Mutating a minibinder against a DUF433 domain-containing protein

The target was a DUF433 domain-containing protein from unclassified Caudoviricetes.

Target sequence: MRSKNQKVLGVHIDDYGRLTENADRLGLERSRLFSVMLDLLEGKITPATLKSPRKLKELYPSRKMNIRETQAHYDVLRKEFPDMERDDMIKELGITEAQYDVISGDALRRASRWIKRGYEEAEALSVKAKISPKMAKRALDIMKGSVSGTPDERKIMGVTR

Starting minibinder sequence: SEEDAEAIRAGLRDLERRAKSPEEKRFIYQMAILLPAIASNEEVARANLPAIRERVAEIQRAPEEEREARLAELWDRLDELEDEARRRQ

The two are predicted to dock like this:
Amino acid sequence: MRSKNQKVLGVHIDDYGRLTENADRLGLERSRLFSVMLDLLEGKITPATLKSPRKLKELYPSRKMNIRETQAHYDVLRKEFPDMERDDMIKELGITEAQYDVISGDALRRASRWIKRGYEEAEALSVKAKISPKMAKRALDIMKGSVSGTPDERKIMGVTR
Amino acid sequence: SEEDAEAIRAGLRDLERRAKSPEEKRFIYQMAILLPAIASNEEVARANLPAIRERVAEIQRAPEEEREARLAELWDRLDELEDEARRRQ
């Protein structure tokens, strides 16, 4: 969906083609070229900056990946490099520690341990397990059978079908 | 082909195991992330996976002091190919 922080601009069809070609050449999303052009005009970057694809990607990153894309990248890295360190994984995926806890299954593992100790209300579980209220509710719903959960979630929590 | 993709993955695992610096490992991890999109696009994979496989093997044989620079160069290429593979889908 379109972001509420965006405006629509009409461009000539010839300019659209030129934007596409230059975005491809620089390795940037087309929308990021407007930021590049404004930063050049304002002197915040120089033409020399445009010769470094890595610098450009650092300054003008593509949109953030959604959780499913991040999960897929996590699965690739963990499969190919089982001993990869947590901090390296967080860095490579560009995620927060909280997001890492979700995709790695650590959030559900913590929830499961505290539910077994009698924390059966979402608010208390959220505080004790140090997880979001939404994750606490999901964990309880899976344990109670109100929600099936994915096969991986059930395995993490020790819930038989 | 799937044979080429698996050979590339095996080579990346070997290079990661032998890596002496965090920078080498980061390039290897980033390439592993880029590979699935490249391999899943039949046109891009057919045109490029054999060459990528060969370059990984060359890096595996290269002197240790050359590995980081060669990995960085290959990473740049895979990044371009991943962008191409996503745009043509």

Every structure and outcome below was computed, and none was measured in an experiment.

With Q30L in place on its second helix, the binder was predicted to match the starting design. The glutamine had only grazed target E92, whereas the leucine rested against it in a shifted pose. A hydrocarbon side chain has little to offer a carboxylate, which may be why the closer contact earned nothing. The mutation was not kept.

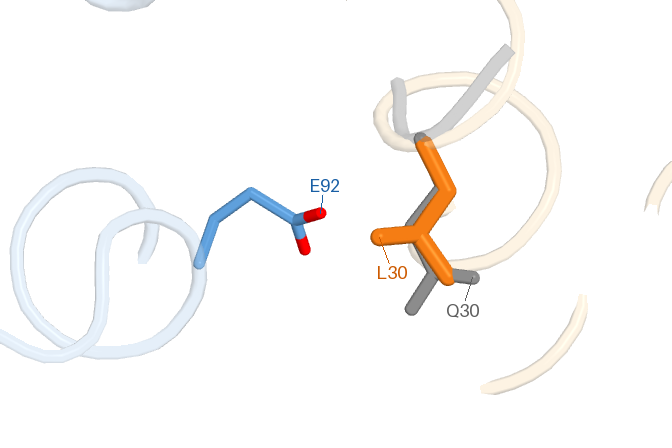
Q30L beside target E92, with the old side chain in gray, the new one in orange and the target in blue. Here and below, any dashes link polar atoms that lie close in one sampled model; the text counts only contacts that most of the models share.

Swapped into the starting design, A32L made little difference to modelled binding and was dropped. The alanine, on helix 2, lay against target F81, and the leucine reached target E80 as well. However, the pose moved and binder I28 lost its contact with F81, so the extra bulk seemed to trade one contact for another.

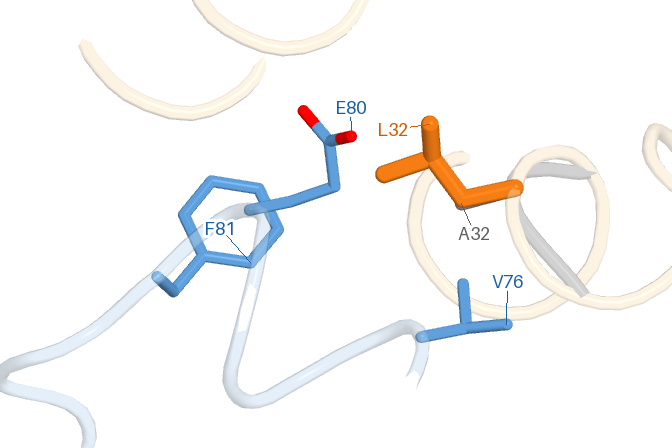
A32L near target V76, E80 and F81, with the old binder laid onto the new pose.

When Y29D and D79W were introduced together, the predicted complex was far weaker. Binder Y29, on helix 2, had nestled among target L77, F81, M84 and E92, while D79, on helix 4, had formed a salt bridge with target K57. The mutant could not be placed reliably. An acid in a largely hydrophobic patch and the loss of a charge pair were both plausible causes.

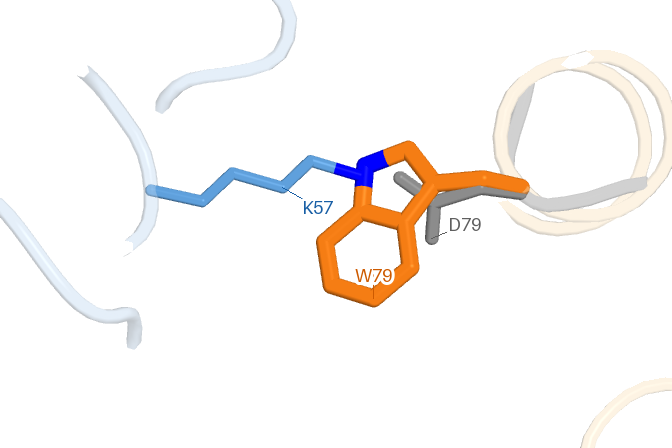
D79W near target K57, with the mutant laid onto the earlier design's pose.

For Y29F with A32Y, the computed verdict was a large loss. Both original residues had touched target F81, and the mutant had no dependable placement. The first mutation removed only a hydroxyl, while the second put a whole ring where a methyl had been. Crowding was a reasonable guess, though this pair alone could not assign the blame.

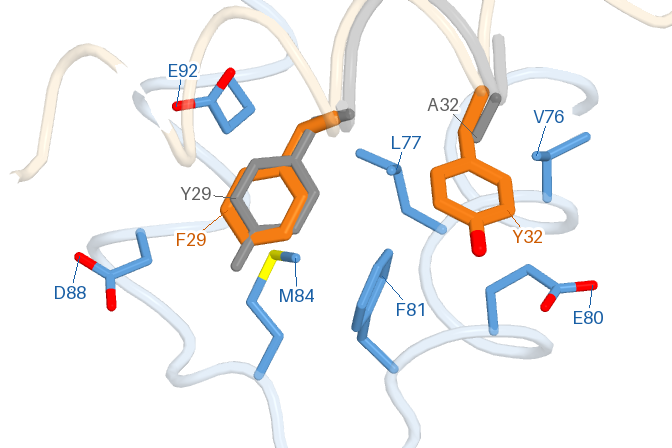
Y29F and A32Y among target residues including L77, E80, F81 and M84.

Under R9I, interaction with the target was expected to be strongly disfavored. The arginine, on helix 1, had lain against target E80, and without it the binder's position became uncertain. Isoleucine is shorter, branched and uncharged, so this site probably needed arginine's reach, its positive charge near the acid, or both.

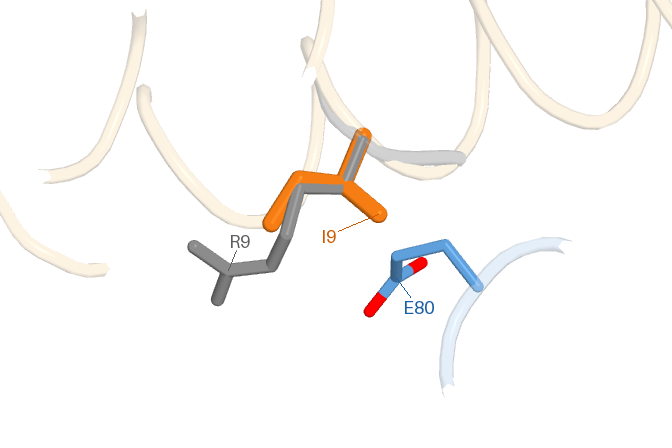
R9I near target E80, with the mutant laid onto the earlier design's pose.

Carrying Y29F and R86H, the binder appeared in the predictions to equal the starting design, which remained the best. Although the pose shifted, F29 kept the tyrosine's contacts with target L77, F81, M84 and E92. Position 86, on helix 4, had no steady partner before or after. The hydroxyl thus looked dispensable, making A32Y the likelier cause of the earlier loss.

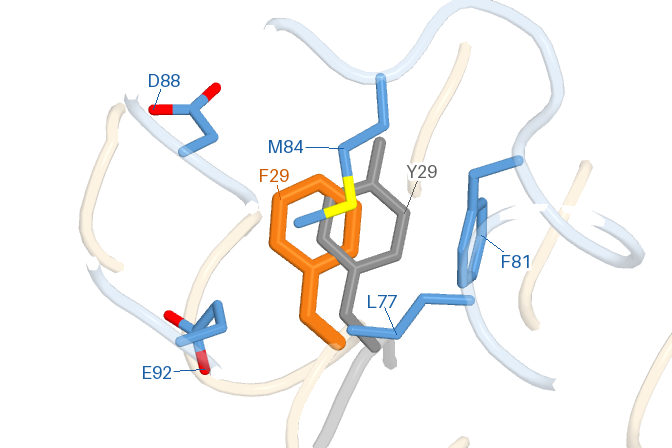
Y29F among target L77, F81, M84, D88 and E92.

The I33T mutation on helix 2 left computed binding about the same and was not retained. Threonine touched target H73 and L77, as isoleucine had, suggesting that a smaller branched side chain sufficed. Elsewhere, binder D76 met target R54 and binder D83 paired with target K57, without any net benefit.

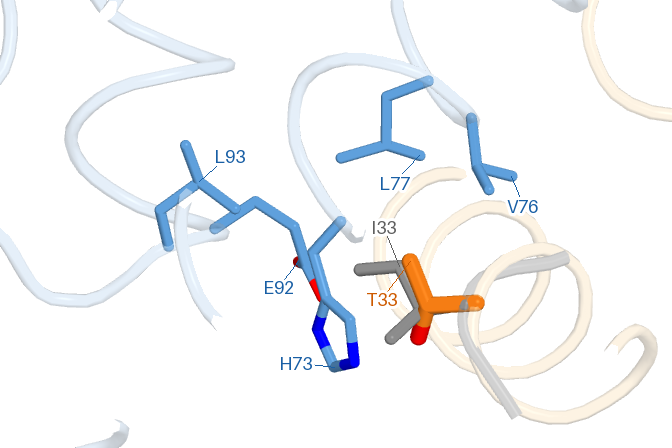
I33T near target H73, V76, L77, E92 and L93.

Once W75Q was introduced, the modelled complex was tighter, and this mutant became the best design so far. The tryptophan, on helix 4, had leaned on target R54, while the glutamine made no steady contact. The binder resettled, gaining a hydrogen bond from its Q30 to target E92 and a salt bridge from its D83 to target K57. Removing a bulky ring may have let the rest of the surface fit better.

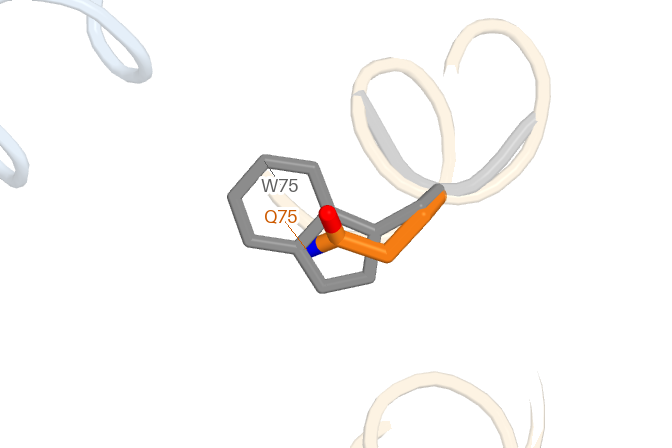
W75Q, with the old binder laid onto the new pose and no target residue close enough to be drawn.

The prediction for Y29I was a heavy loss against the best design so far. Isoleucine still touched target L77, F81, M84 and E92, so the contacts did not explain the result. It branches close to the backbone and perhaps fitted this patch less well than a flat ring.

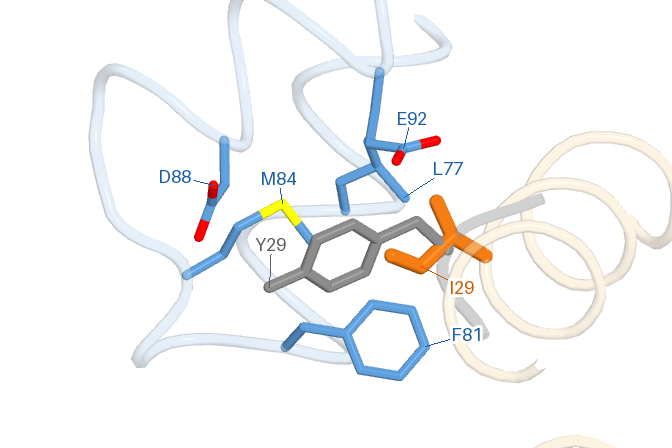
Y29I among target L77, F81, M84, D88 and E92.

Under D76A and R87K, both on helix 4, the predicted interaction was essentially unaffected, and neither was kept. Alanine gave up a salt bridge to target R54, and lysine lost the arginine's glancing contact with target D24 through G27. The pose shifted, and binder D83 parted from target K57. These charge pairs apparently contributed little, as is common when water competes for them.

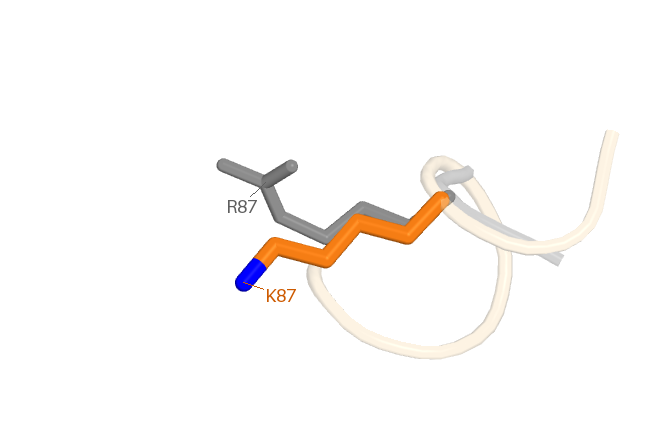
R87K, with the old binder laid onto the new pose and no target residue near enough to be drawn.

With L12P and R13I in helix 1, the binder was predicted to fall far short of the best design so far. L12 had only brushed target F81, while R13 had made a salt bridge with target E80. No trustworthy arrangement emerged for the mutant. Proline lacks the backbone hydrogen that a helix relies on and may have disrupted this one, but its effect could not be separated from that of R13I.

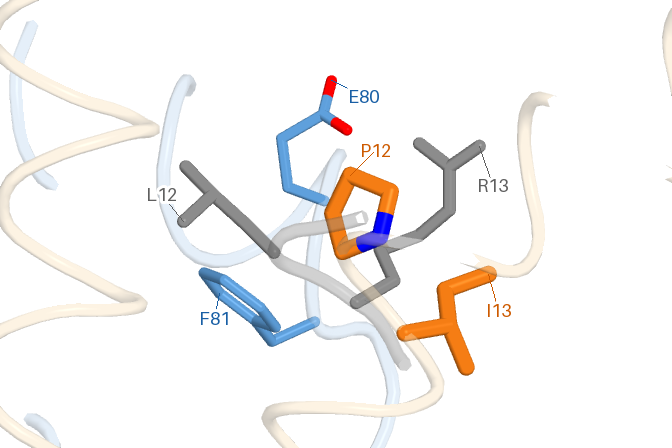
L12P and R13I near target E80 and F81, with the mutant laid onto the earlier design's pose.

Swapping in R13A and D79S scarcely altered modelled binding, and the pair was set aside. Their salt bridges to target E80 and K57, respectively, dwindled to faint contacts, and binder Q30 lost its hydrogen bond to target E92. The contacts did not account for this tolerance, but it suggested that losing the charge of R13 was not enough to explain the previous mutant.

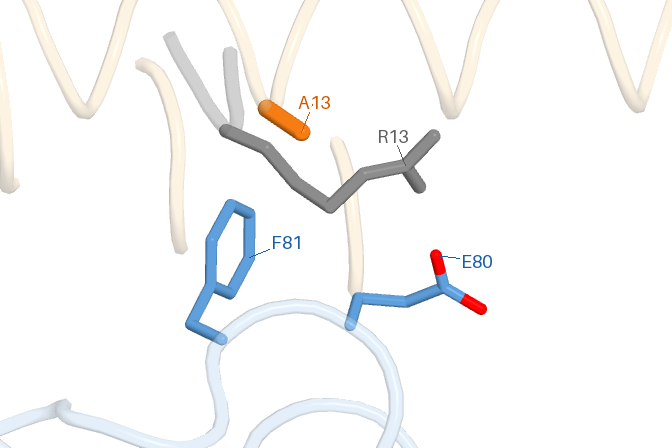
R13A beside target E80 and F81.

When Y29M and A32S were introduced, the computed complex was much weaker. Methionine retained the tyrosine's neighbors and serine still touched target F81, so no lost contact explained it. A flexible chain may have replaced the ring poorly, or serine's hydroxyl may have been unwelcome against a hydrophobic surface.

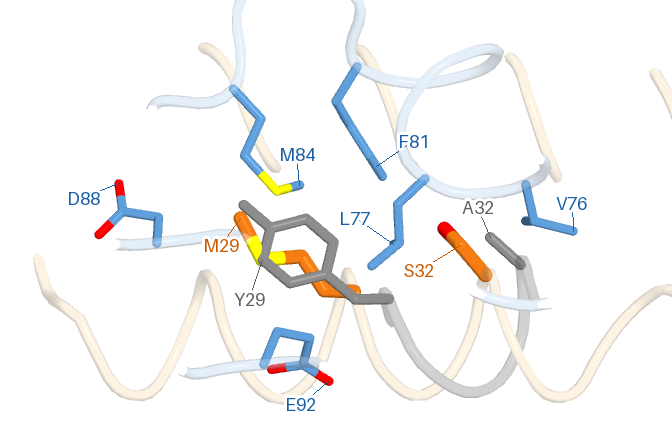
Y29M and A32S among target residues including L77, F81, M84 and E92.

For Y29H with D76T, the predicted verdict was neutral, and neither was carried forward. Histidine kept the tyrosine's contacts and added a hydrogen bond to target E92, while threonine lost the salt bridge to target R54. The effects may have cancelled, or both may have been small. Either way, another flat ring was tolerated at binder position 29.

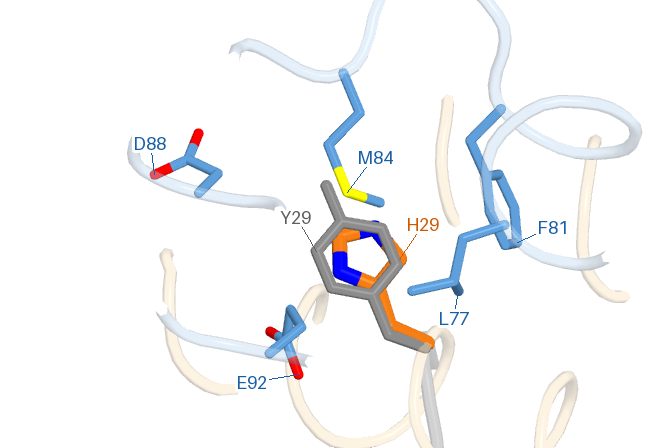
Y29H among target L77, F81, M84, D88 and E92.

Under Y29R and D79E, binding was expected to be favored, and the mutant became the best design so far. R29 preserved the contacts with target L77, F81, M84 and E92 and added a salt bridge to target D88. Arginine's long stem and flat, charged tip could suit a hydrophobic patch with an acidic rim. The longer E79 kept the bridge to target K57 and reached target R54, while binder D76 gained contacts with target S52 and P53 and a hydrogen bond to the R54 backbone. Neither mutation could be credited alone.

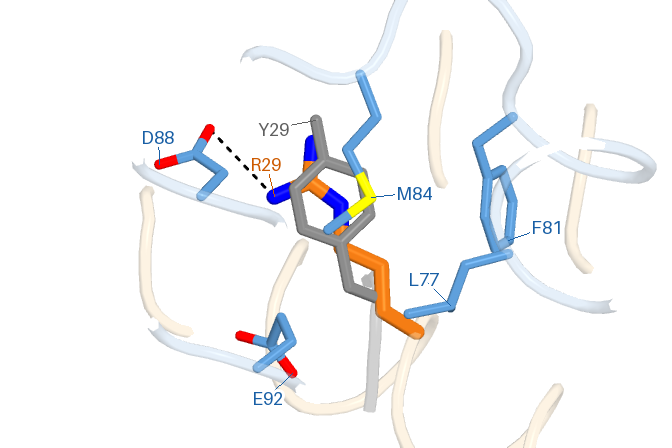
Y29R among target L77, F81, M84, D88 and E92.

With E16A and E82N added, the binder was predicted to outbind the best design so far, and both were kept. Position 16, on helix 1, lay against target F81 before and after, and position 82, on helix 4, had no steady contact in either form. Alanine favors helices and removed an acid from beside a hydrophobic ring, a plausible benefit, although E82N may also have contributed.

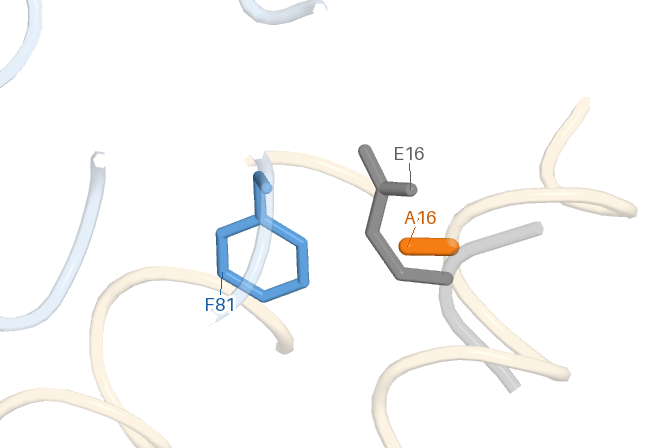
E16A beside target F81.

Placed in this new background, R29Y and A72V impaired computed binding. The restored tyrosine touched the same patch but lacked the salt bridge to target D88. Valine, on helix 4, only skimmed target R54, as alanine had. Binder Q30 gained contact with target E92, while binder D76 lost its bridge to R54. The result was consistent with a useful role for R29, without isolating it.

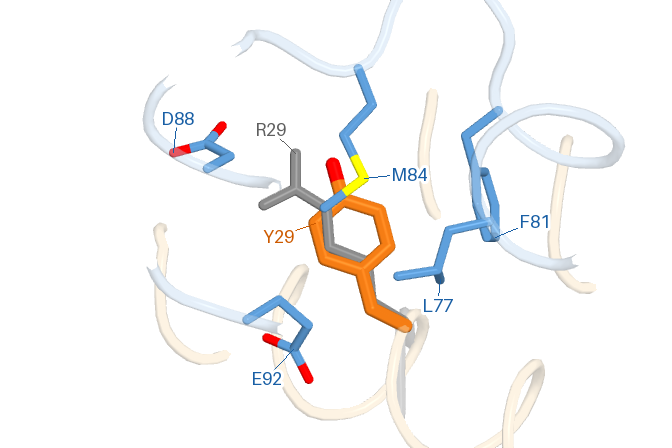
R29Y among target L77, F81, M84, D88 and E92.

When E79R was introduced alone, the predicted complex was weaker. The glutamate had rested against target P53 and R54 and paired with target K57, whereas the arginine held no steady contact. Binder F27 and Q75 also lost touch with R54, and binder D76 lost a hydrogen bond to target S52. A new bridge from binder R86 to target E69 did not compensate. Since serine had been tolerated here in an earlier pair, repulsion from the basic patch seemed likelier than the missing bridge alone.

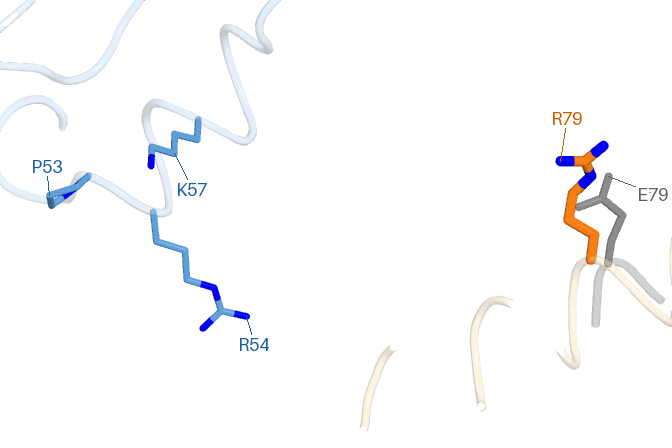
E79R near target P53, R54 and K57.

The best design overall carried E16A, Y29R, W75Q, D79E and E82N. It was predicted to bind far better than the starting design, with a confidently modelled interface.

Final sequence: SEEDAEAIRAGLRDLARRAKSPEEKRFIRQMAILLPAIASNEEVARANLPAIRERVAEIQRAPEEEREARLAELQDRLEELNDEARRRQ

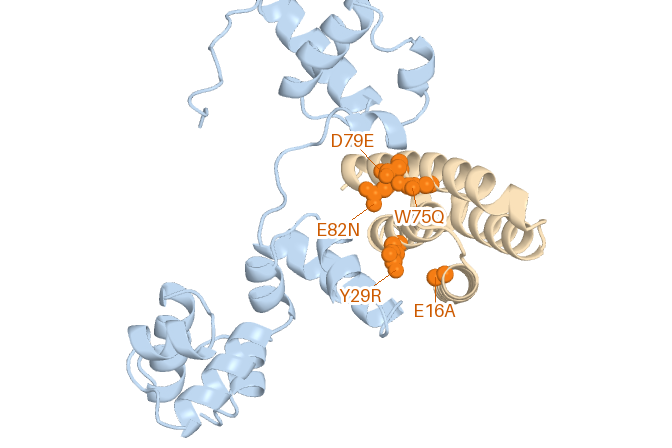
The whole final complex, with the target in pale blue, the binder in pale orange and the side chains that differ from the start as orange spheres.

The predictions favored a binder that covered the target's hydrophobic L77, F81 and M84 and complemented the acids around them. Binder position 29 was central. The best designs had arginine there, reaching target D88, and tyrosine, phenylalanine and histidine were workable. Isoleucine fared badly, as did pairs containing aspartate or methionine. Nearby, binder A16, I28 and A32 gave target F81 nonpolar neighbors, and position 33 accepted isoleucine or threonine. Facing target E80, binder R9 looked worth preserving, while R13 could give way to alanine.

On helix 4, the predictions favored glutamine over tryptophan at position 75. Acidic side chains at binder positions 76, 79 and 83 faced target R54 and K57, although individual salt bridges there could be spared. The results argued against a positive charge at binder position 79 and, less directly, against a large ring at position 32 or a proline within helix 1.